Target: the blue (type 1) copper domain protein from Alcanivorax, MAAGSALRQAGTLEPLTLQYDGQWQPQTITLPEQAARRLTLVNHSNDWHLMALGSETSLRDQALMHRLMPDLRKDFPNTRLLEAGGQATLDWRFDEPGHFAMRCMRPDHQDREAPLLITVKGPAGARR
Starting binder: a nanobody, with both chains numbered sequentially from their first residue, EVQLVESGGGLVQPGGSLRLSCAASGGTSRTNRWGWFRQAPGKEREFVAAIDSLTGEVAYADSVKGRFTISADNSKNTAYLQMNSLKPEDTAVYYCAKSSGGPKPDWGQGTLVTVSS

The two are predicted to dock like this:
């Protein structure tokens, strides 16, 4: 994962619930630099998803990796399997300012589903 | 059962290069899809690179793109990882994986790469 990191120790983290029913609600979020959040991903749709968090470049590469290595679904810290009607938790710190997304890594979903868009603001005084 | 043996790890200074090898032997499930992964102490395993050696398709983690090159030699049943411009943050145990066509890939035992001055 290029700019963020999974947190290993779940201390006190600000919660953020993100709901998916064919599109994300909210569809966009803006976070300060170094934000650490407990992301609760709630899947209201009737299909399962392999949701991954990253930059668009890293998600494109990860999607190709999943196509090349389909046996590797659950070994990635930025990725969660969401069963139909289920939920999952991802504790994450956004190390660098930038633009990130959450996208399903299933090959048959990648052109059909709108991502969650995430902007992480730069330092104070920046135009972010 | 397929056996994967990595080699080529070692101690190298920042900016240096190493070439890792992963030789496959045995087993009944034979795909053309190889991967390299790495795990630093106290961290989860992360993707590094993958190749389908039949089609030539490759994928790289963003952190290694432009510096690392995955390749395979089907006649030797071996995959390689050429690692250039090494940085201290590349220090990890590197694992080779081969897609099995089943529920889990085959994994090697790992080879340690240390990048330190």
């Amino acid at each position: 994962m290029a700019a963020g990191s999974a947190l290993r120790q779940a201390g006190t983290l600000e919660p953020l619930t993100l709901q998916y029913d064919g599109q994300w609600q909210p569809q966009t979020i803006t976070l300060p630099e170094q934000a650490a959040r407990r992301l609760t991903l709630v899947n209201h749709s009737n299909d399962w998803h392999l949701m991954a968090l990253g930059s668009e470049t890293s998600l494109r590469d990860q999607a190709l990796m999943h196509r090349l290595m389909p046996d590797l679904r659950k070994d990635f810290p930025n990725t969660r399997l969401l069963e139909a009607g289920g939920q999952a938790t991802l504790d994450w710190r956004f190390d660098e300012p930038g633009h990130f997304a959450m996208r399903c890594m299933r090959p048959d979903h990648q052109d059909r589903e709108a991502p969650l868009l995430i902007t992480v603001k730069g330092p104070a005084g920046a135009r972010r | 059962e397929v056996q994967l043996v990595e080699s080529g790890g070692g101690l190298v200074q920042p900016g240096g290069s190493l070439r890792l090898s992963c030789a496959a032997s045995g087993g009944t499930s034979r795909t053309n899809r190889w991967g390299w992964f790495r795990q630093a102490p106290g961290k989860e395993r992360e993707f590094v690179a993958a190749i389908d050696s039949l089609t030539g398709e490759v994928a790289y983690a963003d952190s290694v793109k432009g510096r690392f090159t995955i390749s395979a030699d089907n006649s030797k049943n071996t995959a390689y990882l050429q690692m250039n411009s090494l940085k201290p943050e590349d220090t990890a145990v590197y694992y080779c994986a081969k897609s099995s066509g089943g529920p889990k890939p085959d994994w090697g035992q790992g080879t340690l790469v240390t990048v330190s001055s």
Every structure and every binding effect described here is a computed estimate, not a measurement, and would need experiments to confirm it.

What happens if two small residues become aromatic, with Gly35 to Phe in CDR1 and Ala59 to Phe in CDR2? In the starting design, which is the first parent, Gly35 only grazes the target's Met69, and Ala59 lies lightly against the target's Leu64 and Leu68.

Prediction: This candidate ranks lower than the parent, which stays in place. Phe35 now rests on the target's Leu68 and Met69, and Phe59 on Leu64 and Leu68, but the binder shifts. Ala50 loses its packing on Leu68, Glu57 its salt bridge with the target's Arg67, and Ser100 a hydrogen bond to Asp71. The added bulk probably forces the shift, though the pair cannot show which edit matters more.

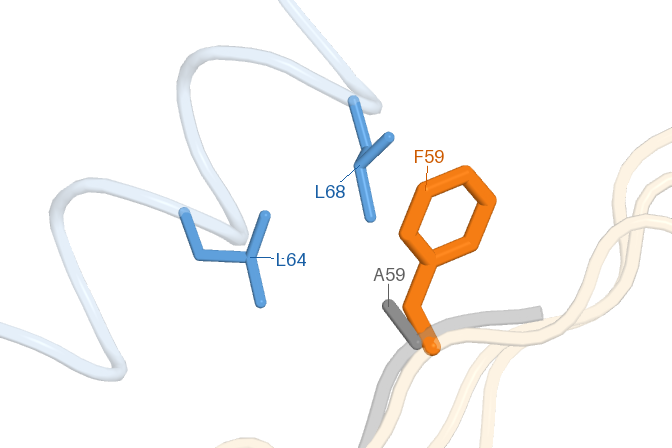
Close-up of Ala59 to Phe near the target's Leu64 and Leu68, with the old side chain gray, the new one orange, the target's residues blue, and the old binder laid onto the new pose. Here and below, any dashes link polar atoms that lie close in one sampled model; only those that persist from model to model count as bonds in the text.

Glu57, in CDR2, forms a salt bridge with the target's Arg67 and also packs on its Leu68. How does the single edit Glu57 to Lys fare?

Prediction: The edit is strongly disfavored by the calculation, and the parent is kept. The model cannot place Lys57 reliably, so its new contacts are unknown. Charge offers a likely reason: lysine is positive, like Arg67, so an attraction would give way to repulsion.

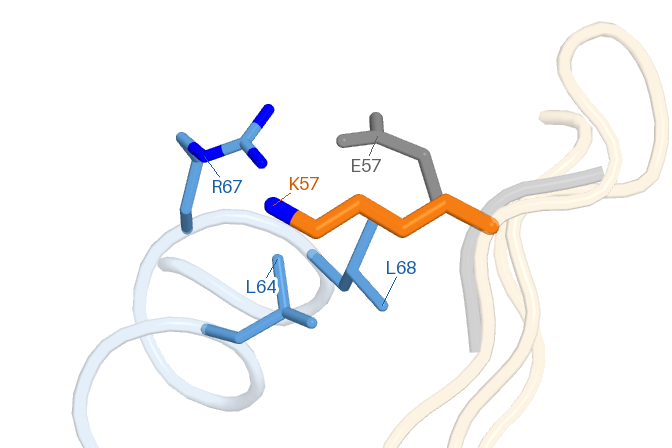
Close-up of Glu57 to Lys near the target's Leu64, Arg67 and Leu68, with the variant laid onto the earlier design's pose.

Pro105 sits in CDR3, against the target's Asp71 and Leu72. Does Pro105 to Ile, a bulkier and more flexible hydrophobic residue, suit this spot?

Prediction: The modelled interaction gets weaker, so the parent does not change. Ile105 keeps both neighbors and adds the target's Met69. Elsewhere, Glu57 loses its salt bridge with Arg67, and Ser100 loses its hydrogen bonds to Asp71. The larger side chain may gain its local contact at the expense of these polar ones.

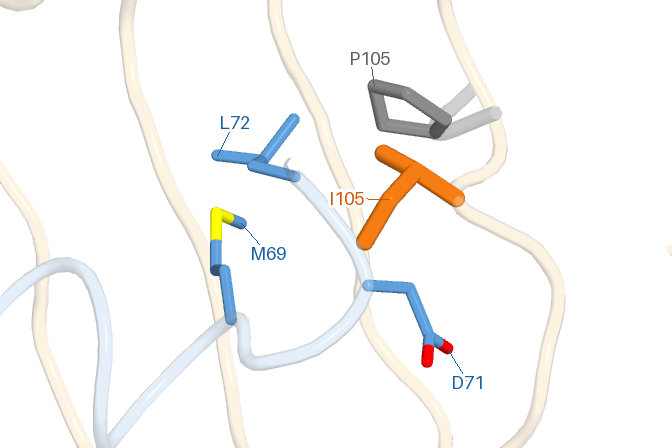
Close-up of Pro105 to Ile near the target's Met69, Asp71 and Leu72.

Ala59 in CDR2 returns, this time alone. It lightly meets the target's Leu64 and Leu68, both on a helix. What does Ala59 to Leu do?

Prediction: Predicted affinity is lower, and the parent stands. Leu59 packs on the target's Leu64 and Met65, a greasy side chain among greasy neighbors, yet this does not pay off. A plausible reading is that there is too little room for the extra bulk.

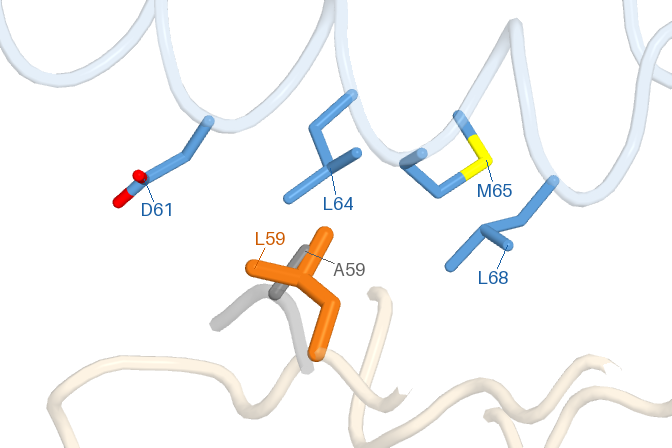
Close-up of Ala59 to Leu near the target's Asp61, Leu64, Met65 and Leu68.

Now consider the opposite change in size at position 105. Pro105, in CDR3, still packs on the target's Asp71 and Leu72. What follows from Pro105 to Ala?

Prediction: This candidate ranks higher and becomes the new parent. Ala105 keeps its packing on the target's Leu72 but not on Asp71, and Ser100 loses a hydrogen bond to Asp71. The listed contacts therefore do not explain the gain; a small side chain may simply fit better here.

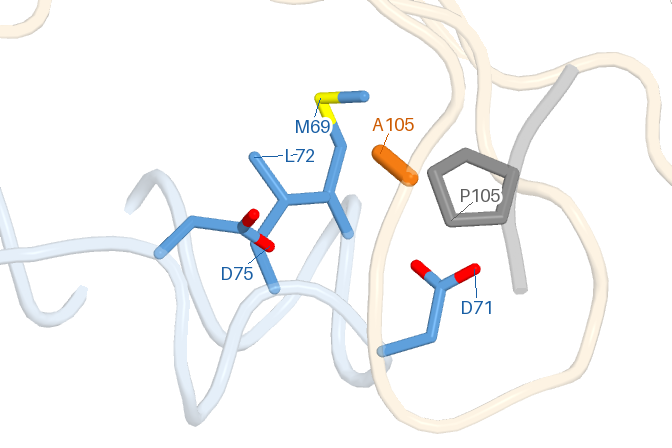
Close-up of Pro105 to Ala near the target's Met69, Asp71, Leu72 and Asp75.

Ala50, in CDR2, packs on the target's Leu68 and Met69. Would Ala50 to Leu make more of that hydrophobic surface?

Prediction: The calculation disfavors this edit by a wide margin, and the parent with Ala105 is retained. Leu50 does reach further, touching the target's Met65 as well as Leu68 and Met69. Meanwhile Gly101 loses a backbone hydrogen bond to Asp71. The larger side chain probably crowds a close contact.

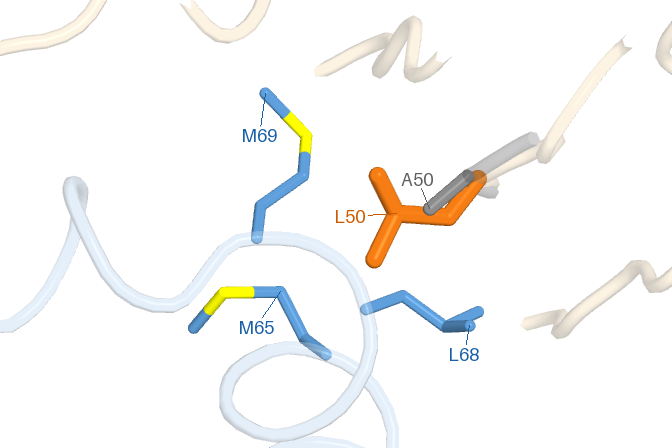
Close-up of Ala50 to Leu near the target's Met65, Leu68 and Met69.

What if the same CDR2 residue is stiffened instead, by Ala50 to Pro? The alanine being replaced rests on the target's Leu68 and Met69.

Prediction: The candidate ranks lower, and the parent is unchanged. Pro50 packs on the target's Met65, Leu68 and Met69. Nearby, the binder's Asp62 loses both a salt bridge with the target's Arg60 and a backbone hydrogen bond to its Asp61, and ends up close to Asp61. Two negative charges side by side are a likely part of the cost.

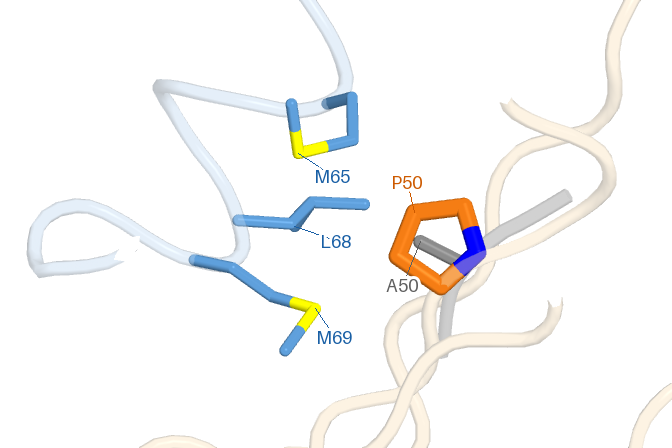
Close-up of Ala50 to Pro near the target's Met65, Leu68 and Met69.

Gly101 in CDR3 has no side chain, but its backbone hydrogen-bonds to the target's Asp71. What does Gly101 to Arg, a long and positively charged replacement, achieve beside that acidic residue?

Prediction: Predicted affinity is about the same, and the edit is not carried forward. Arg101 only skims the target's Asp71, the backbone hydrogen bond is gone, and the binder's Trp107 loses its packing on Leu72. Opposite charges might be expected to attract, but no salt bridge forms in the model, which may be why the edit brings no gain.

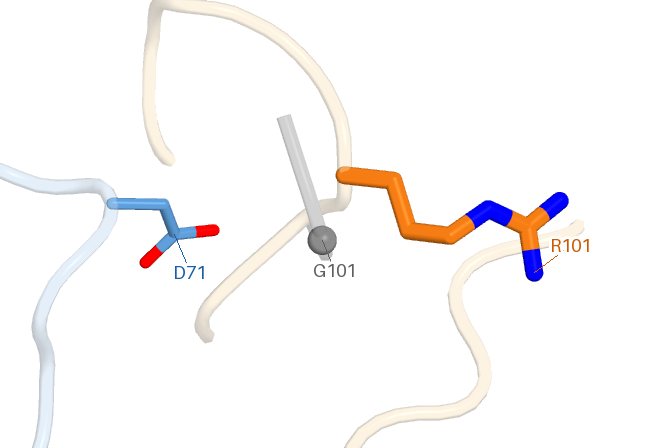
Close-up of Gly101 to Arg near the target's Asp71.

Two CDR1 edits come together: Ser29 to Phe and Trp34 to Leu. Ser29 has no steady contact with the target, and Trp34 just brushes its Met69. Does the pair matter?

Prediction: The candidate ranks level with the parent, which remains. Phe29 still has no steady contact, and Leu34 touches Met69 as lightly as the tryptophan did. The one listed gain is Glu46 packing on the target's Met1. Residues that meet the target so little probably have little to lose or add.

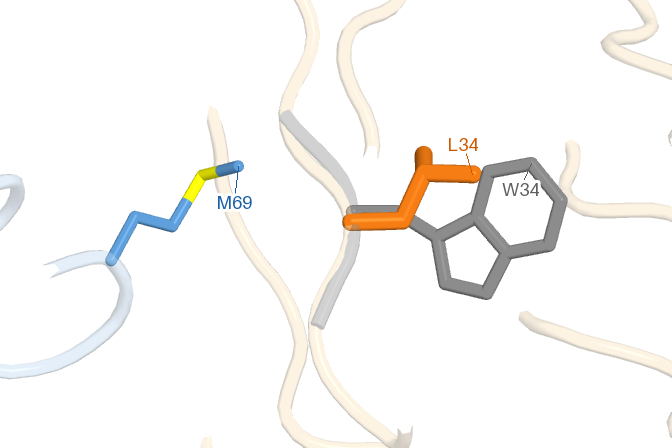
Close-up of Trp34 to Leu near the target's Met69.

Here the changes are small: Gly35 to Ser in CDR1 and Ile51 to Val in CDR2. Gly35 lightly touches the target's Met69, and Ile51 does the same to Leu68. How sensitive is the interface to them?

Prediction: The modelled interaction gets much weaker, so the parent holds. Ser35 now packs on the target's Met69, Val51 still grazes Leu68, and Phe37 loses its packing on Met65. These contacts account for little of so large a drop, and the pair does not reveal which edit is responsible.

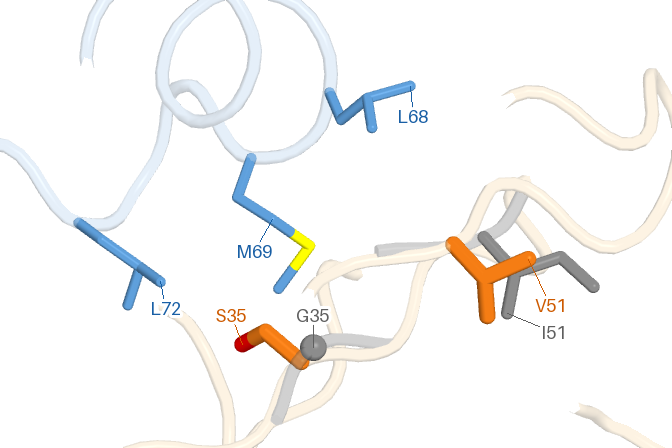
Close-up of Gly35 to Ser and Ile51 to Val near the target's Leu68, Met69 and Leu72.

Next come two aromatic residues, from Ala59 to Phe in CDR2 and Pro103 to Phe in CDR3. Ala59 lies lightly on the target's Leu64 and Leu68, while Pro103 skirts its Asp71, Arg73, Lys74 and Asp75. Do the rings find a place?

Prediction: The pair is heavily disfavored by the calculation, and the parent is not replaced. Neither phenylalanine is placed with confidence, so no new contact can be relied on. Bulk is a reasonable suspect, but the blame cannot be divided between the two positions.

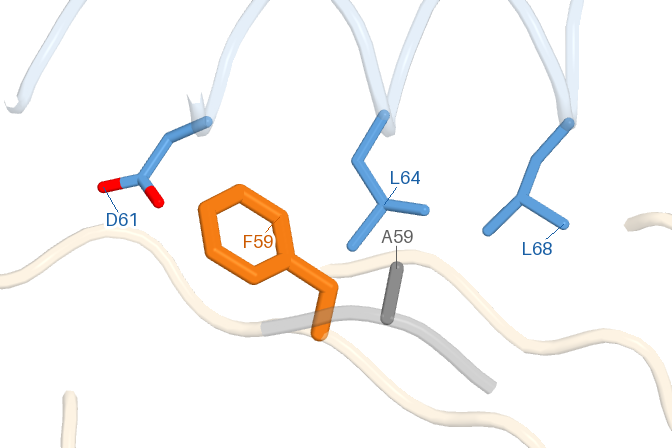
Close-up of Ala59 to Phe near the target's Asp61, Leu64 and Leu68.

Two positive residues are exchanged for positive ones: Arg33 to Lys in CDR1 and Lys104 to Arg in CDR3. Arg33's side chain hydrogen-bonds to the backbone of the target's Leu68, and Lys104 shares a backbone-to-backbone hydrogen bond with Asp71. What does the swap do?

Prediction: Predicted affinity is higher, and this candidate becomes the parent. Lys33 only grazes the target's Leu68, Met69 and Pro70. Arg104 packs on Lys74, and its side chain hydrogen-bonds to that residue's backbone. Glu44 gains packing on Ser5, Ala59 on Leu68, and Pro103 a backbone hydrogen bond with Arg73, while Ser100 and Gly101 lose theirs to Asp71. Arginine's greater capacity for hydrogen bonds may help, but the two edits are not separated.

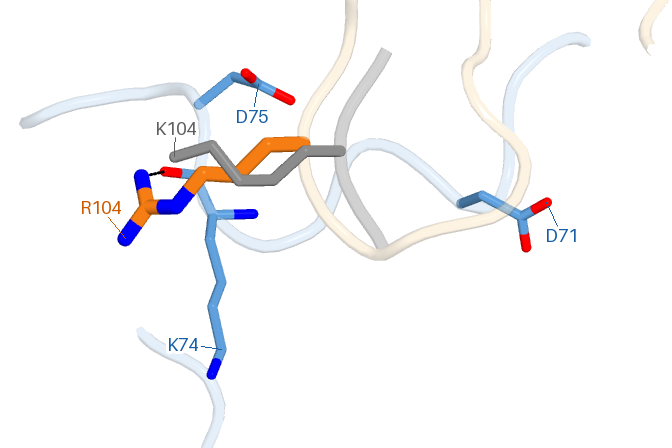
Close-up of Lys104 to Arg near the target's Asp71, Lys74 and Asp75.

Can aromatic residues add to this new parent? The edits are Lys33 to Trp in CDR1 and Pro103 to Tyr in CDR3. Lys33 lightly touches the target's Leu68, Met69 and Pro70; Pro103 packs on Lys74 and has backbone hydrogen bonds with Arg73 and Lys74.

Prediction: The candidate ranks lower, leaving the parent as it was. Trp33 packs on the target's Met69 and Leu72. Tyr103 keeps the backbone bonds and packs on Asp71, Arg73 and Lys74, and Arg104 even gains a salt bridge with Asp75. The only listed loss is Trp107's packing on Phe76, so the contacts do not explain the result.

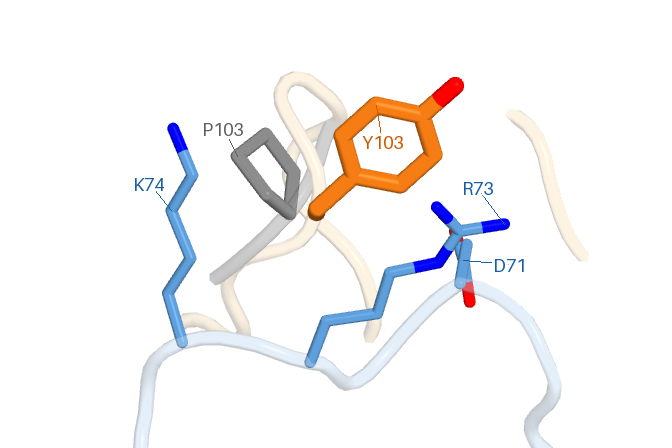
Close-up of Pro103 to Tyr near the target's Asp71, Arg73 and Lys74.

Two CDR2 residues turn polar, through Ala50 to Gln and Val58 to Thr. Ala50 packs on the target's Leu68 and Met69, and Val58 brushes Leu68. Is polarity tolerated here?

Prediction: The modelled interaction becomes far weaker, and the parent stays. Neither new residue has a dependable position in the model. Polar groups facing a hydrophobic surface are a likely problem, though the fault could lie with either edit or both.

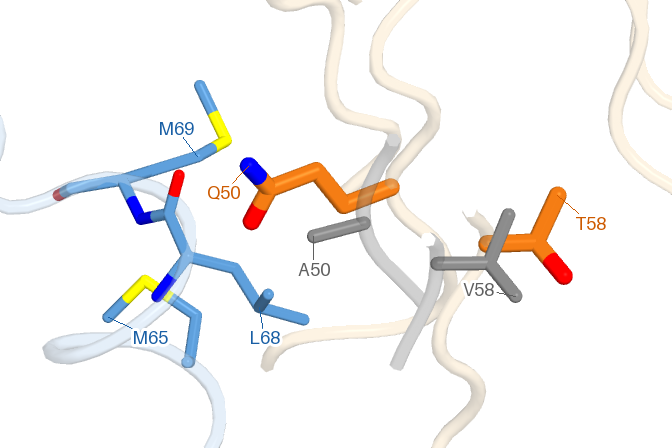
Close-up of Ala50 to Gln and Val58 to Thr near the target's Met65, Leu68 and Met69.

What comes of Ala59 to Pro in CDR2 together with Arg104 to Lys in CDR3? Ala59 packs on the target's Leu68. Arg104 packs on Lys74, and its side chain hydrogen-bonds to the Lys74 backbone.

Prediction: The pair ranks much lower, and the parent is kept. Pro59 packs on the target's Leu64 and Leu68, but Lys104 only skims Asp71, and the binder shifts. Glu44 loses its contacts with Ser5 and Ala6, and Ala50 its packing on Met69. Losing arginine's hold on Lys74 may contribute, but the share of each edit is unknown.

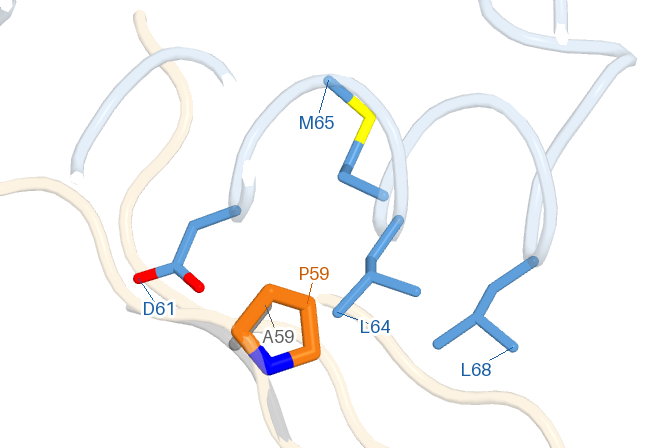
Close-up of Ala59 to Pro near the target's Asp61, Leu64, Met65 and Leu68, with the old binder laid onto the new pose.

In the current parent, Ala105 of CDR3 packs on the target's Leu72, and its backbone hydrogen-bonds to Asp75. What does Ala105 to Ile do in this setting?

Prediction: The calculation disfavors it strongly, so Ala105 remains. Ile105 packs on the target's Met69 and Leu72, but its backbone bond to Asp75 disappears and the binder moves. Glu44 again loses Ser5 and Ala6, despite new packing by Lys33, Glu57 and Ala59. Isoleucine's bulk is the likely cause.

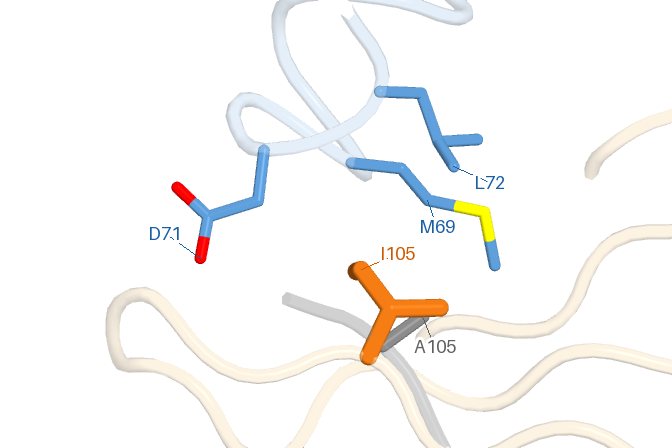
Close-up of Ala105 to Ile near the target's Met69, Asp71 and Leu72, with the old binder laid onto the new pose.

Two neighbors in CDR3 change at once: Pro103 to Gly and Arg104 to Lys. Pro103 packs on the target's Lys74 and has backbone hydrogen bonds with Arg73 and Lys74; Arg104 packs on Lys74 and hydrogen-bonds to its backbone. What remains of this cluster?

Prediction: Predicted affinity is lower, and the parent is retained. Gly103 keeps only the backbone bond with the target's Lys74, while Lys104 turns to a backbone bond with Asp71. Gly101 also gains one there, but Glu44 loses Ser5 and Ala6, and Trp107 loses Phe76. With less side chain at both positions, weaker packing on Lys74 is a fair inference.

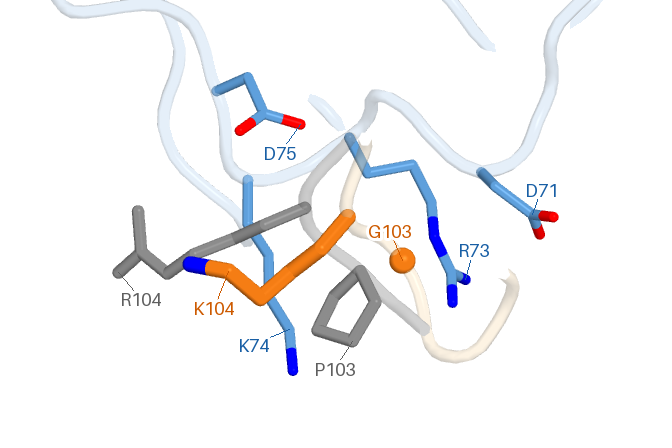
Close-up of Pro103 to Gly and Arg104 to Lys near the target's Asp71, Arg73, Lys74 and Asp75.

Finally, does CDR2 accept two rings, from Ile51 to Tyr and Ala59 to Phe? Ile51 barely reaches the target's Leu68, and Ala59 packs on it.

Prediction: This candidate ranks far lower, and the parent stands. Tyr51 still only grazes the target's Leu68, while Phe59 packs on Leu64 and Leu68. Ala50 loses Leu68, and Pro103 loses its backbone bonds with Arg73 and Lys74, although Ser99, Ser100 and Gly101 gain hydrogen bonds to Asp71. Added bulk probably disturbs the fit, but the edits are not isolated.

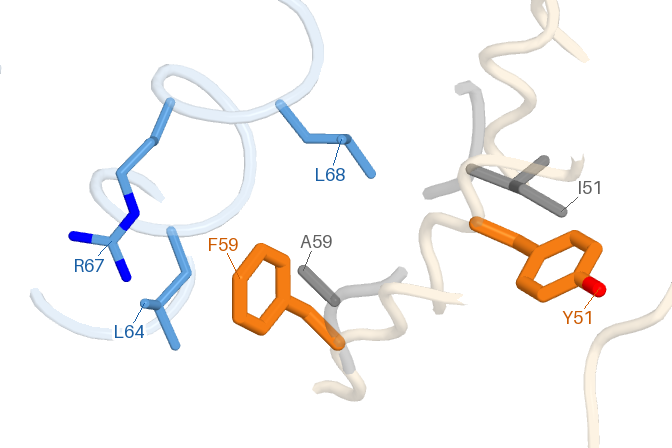
Close-up of Ala59 to Phe and Ile51 to Tyr near the target's Leu64, Arg67 and Leu68.

The best design overall carries Arg33 to Lys, Lys104 to Arg and Pro105 to Ala, and ranks far higher than the start, with a moderately confident predicted interface: EVQLVESGGGLVQPGGSLRLSCAASGGTSRTNKWGWFRQAPGKEREFVAAIDSLTGEVAYADSVKGRFTISADNSKNTAYLQMNSLKPEDTAVYYCAKSSGGPRADWGQGTLVTVSS

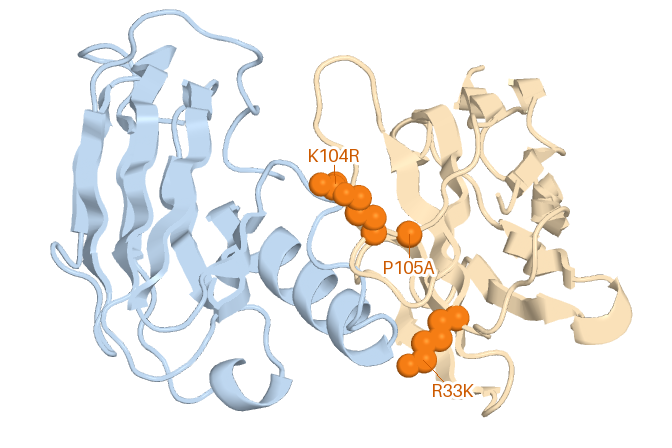
The whole final complex, with the target pale blue, the binder pale orange, and the side chains that differ from the start shown as orange spheres.

What does this target want from a binder? The predictions favor small, hydrophobic residues where CDR2 meets the helix carrying Leu64, Met65 and Leu68. Alanine is the best residue tried at position 50, where leucine and proline each rank lower alone. At position 59 leucine alone ranks lower; phenylalanine and proline also fail, but only alongside other edits. Extra contacts there are no guarantee of a better prediction.

Position 105 also calls for a small side chain: alanine beats proline, and isoleucine loses to both. At position 57 the predictions favor a negative residue over lysine, near the target's Arg67, although the final model lists only packing on Leu68 for Glu57.

At position 104, arginine suits the target's Lys74 backbone, and designs returning to lysine rank lower, though always with a second edit. Proline at position 103 looks worth keeping, with the same doubt. Around these, Phe37, Glu44, Phe47 and Trp107 support the modelled interface but are never tested. The main things to avoid are bulk at positions 50, 59 and 105, and a positive charge at position 57.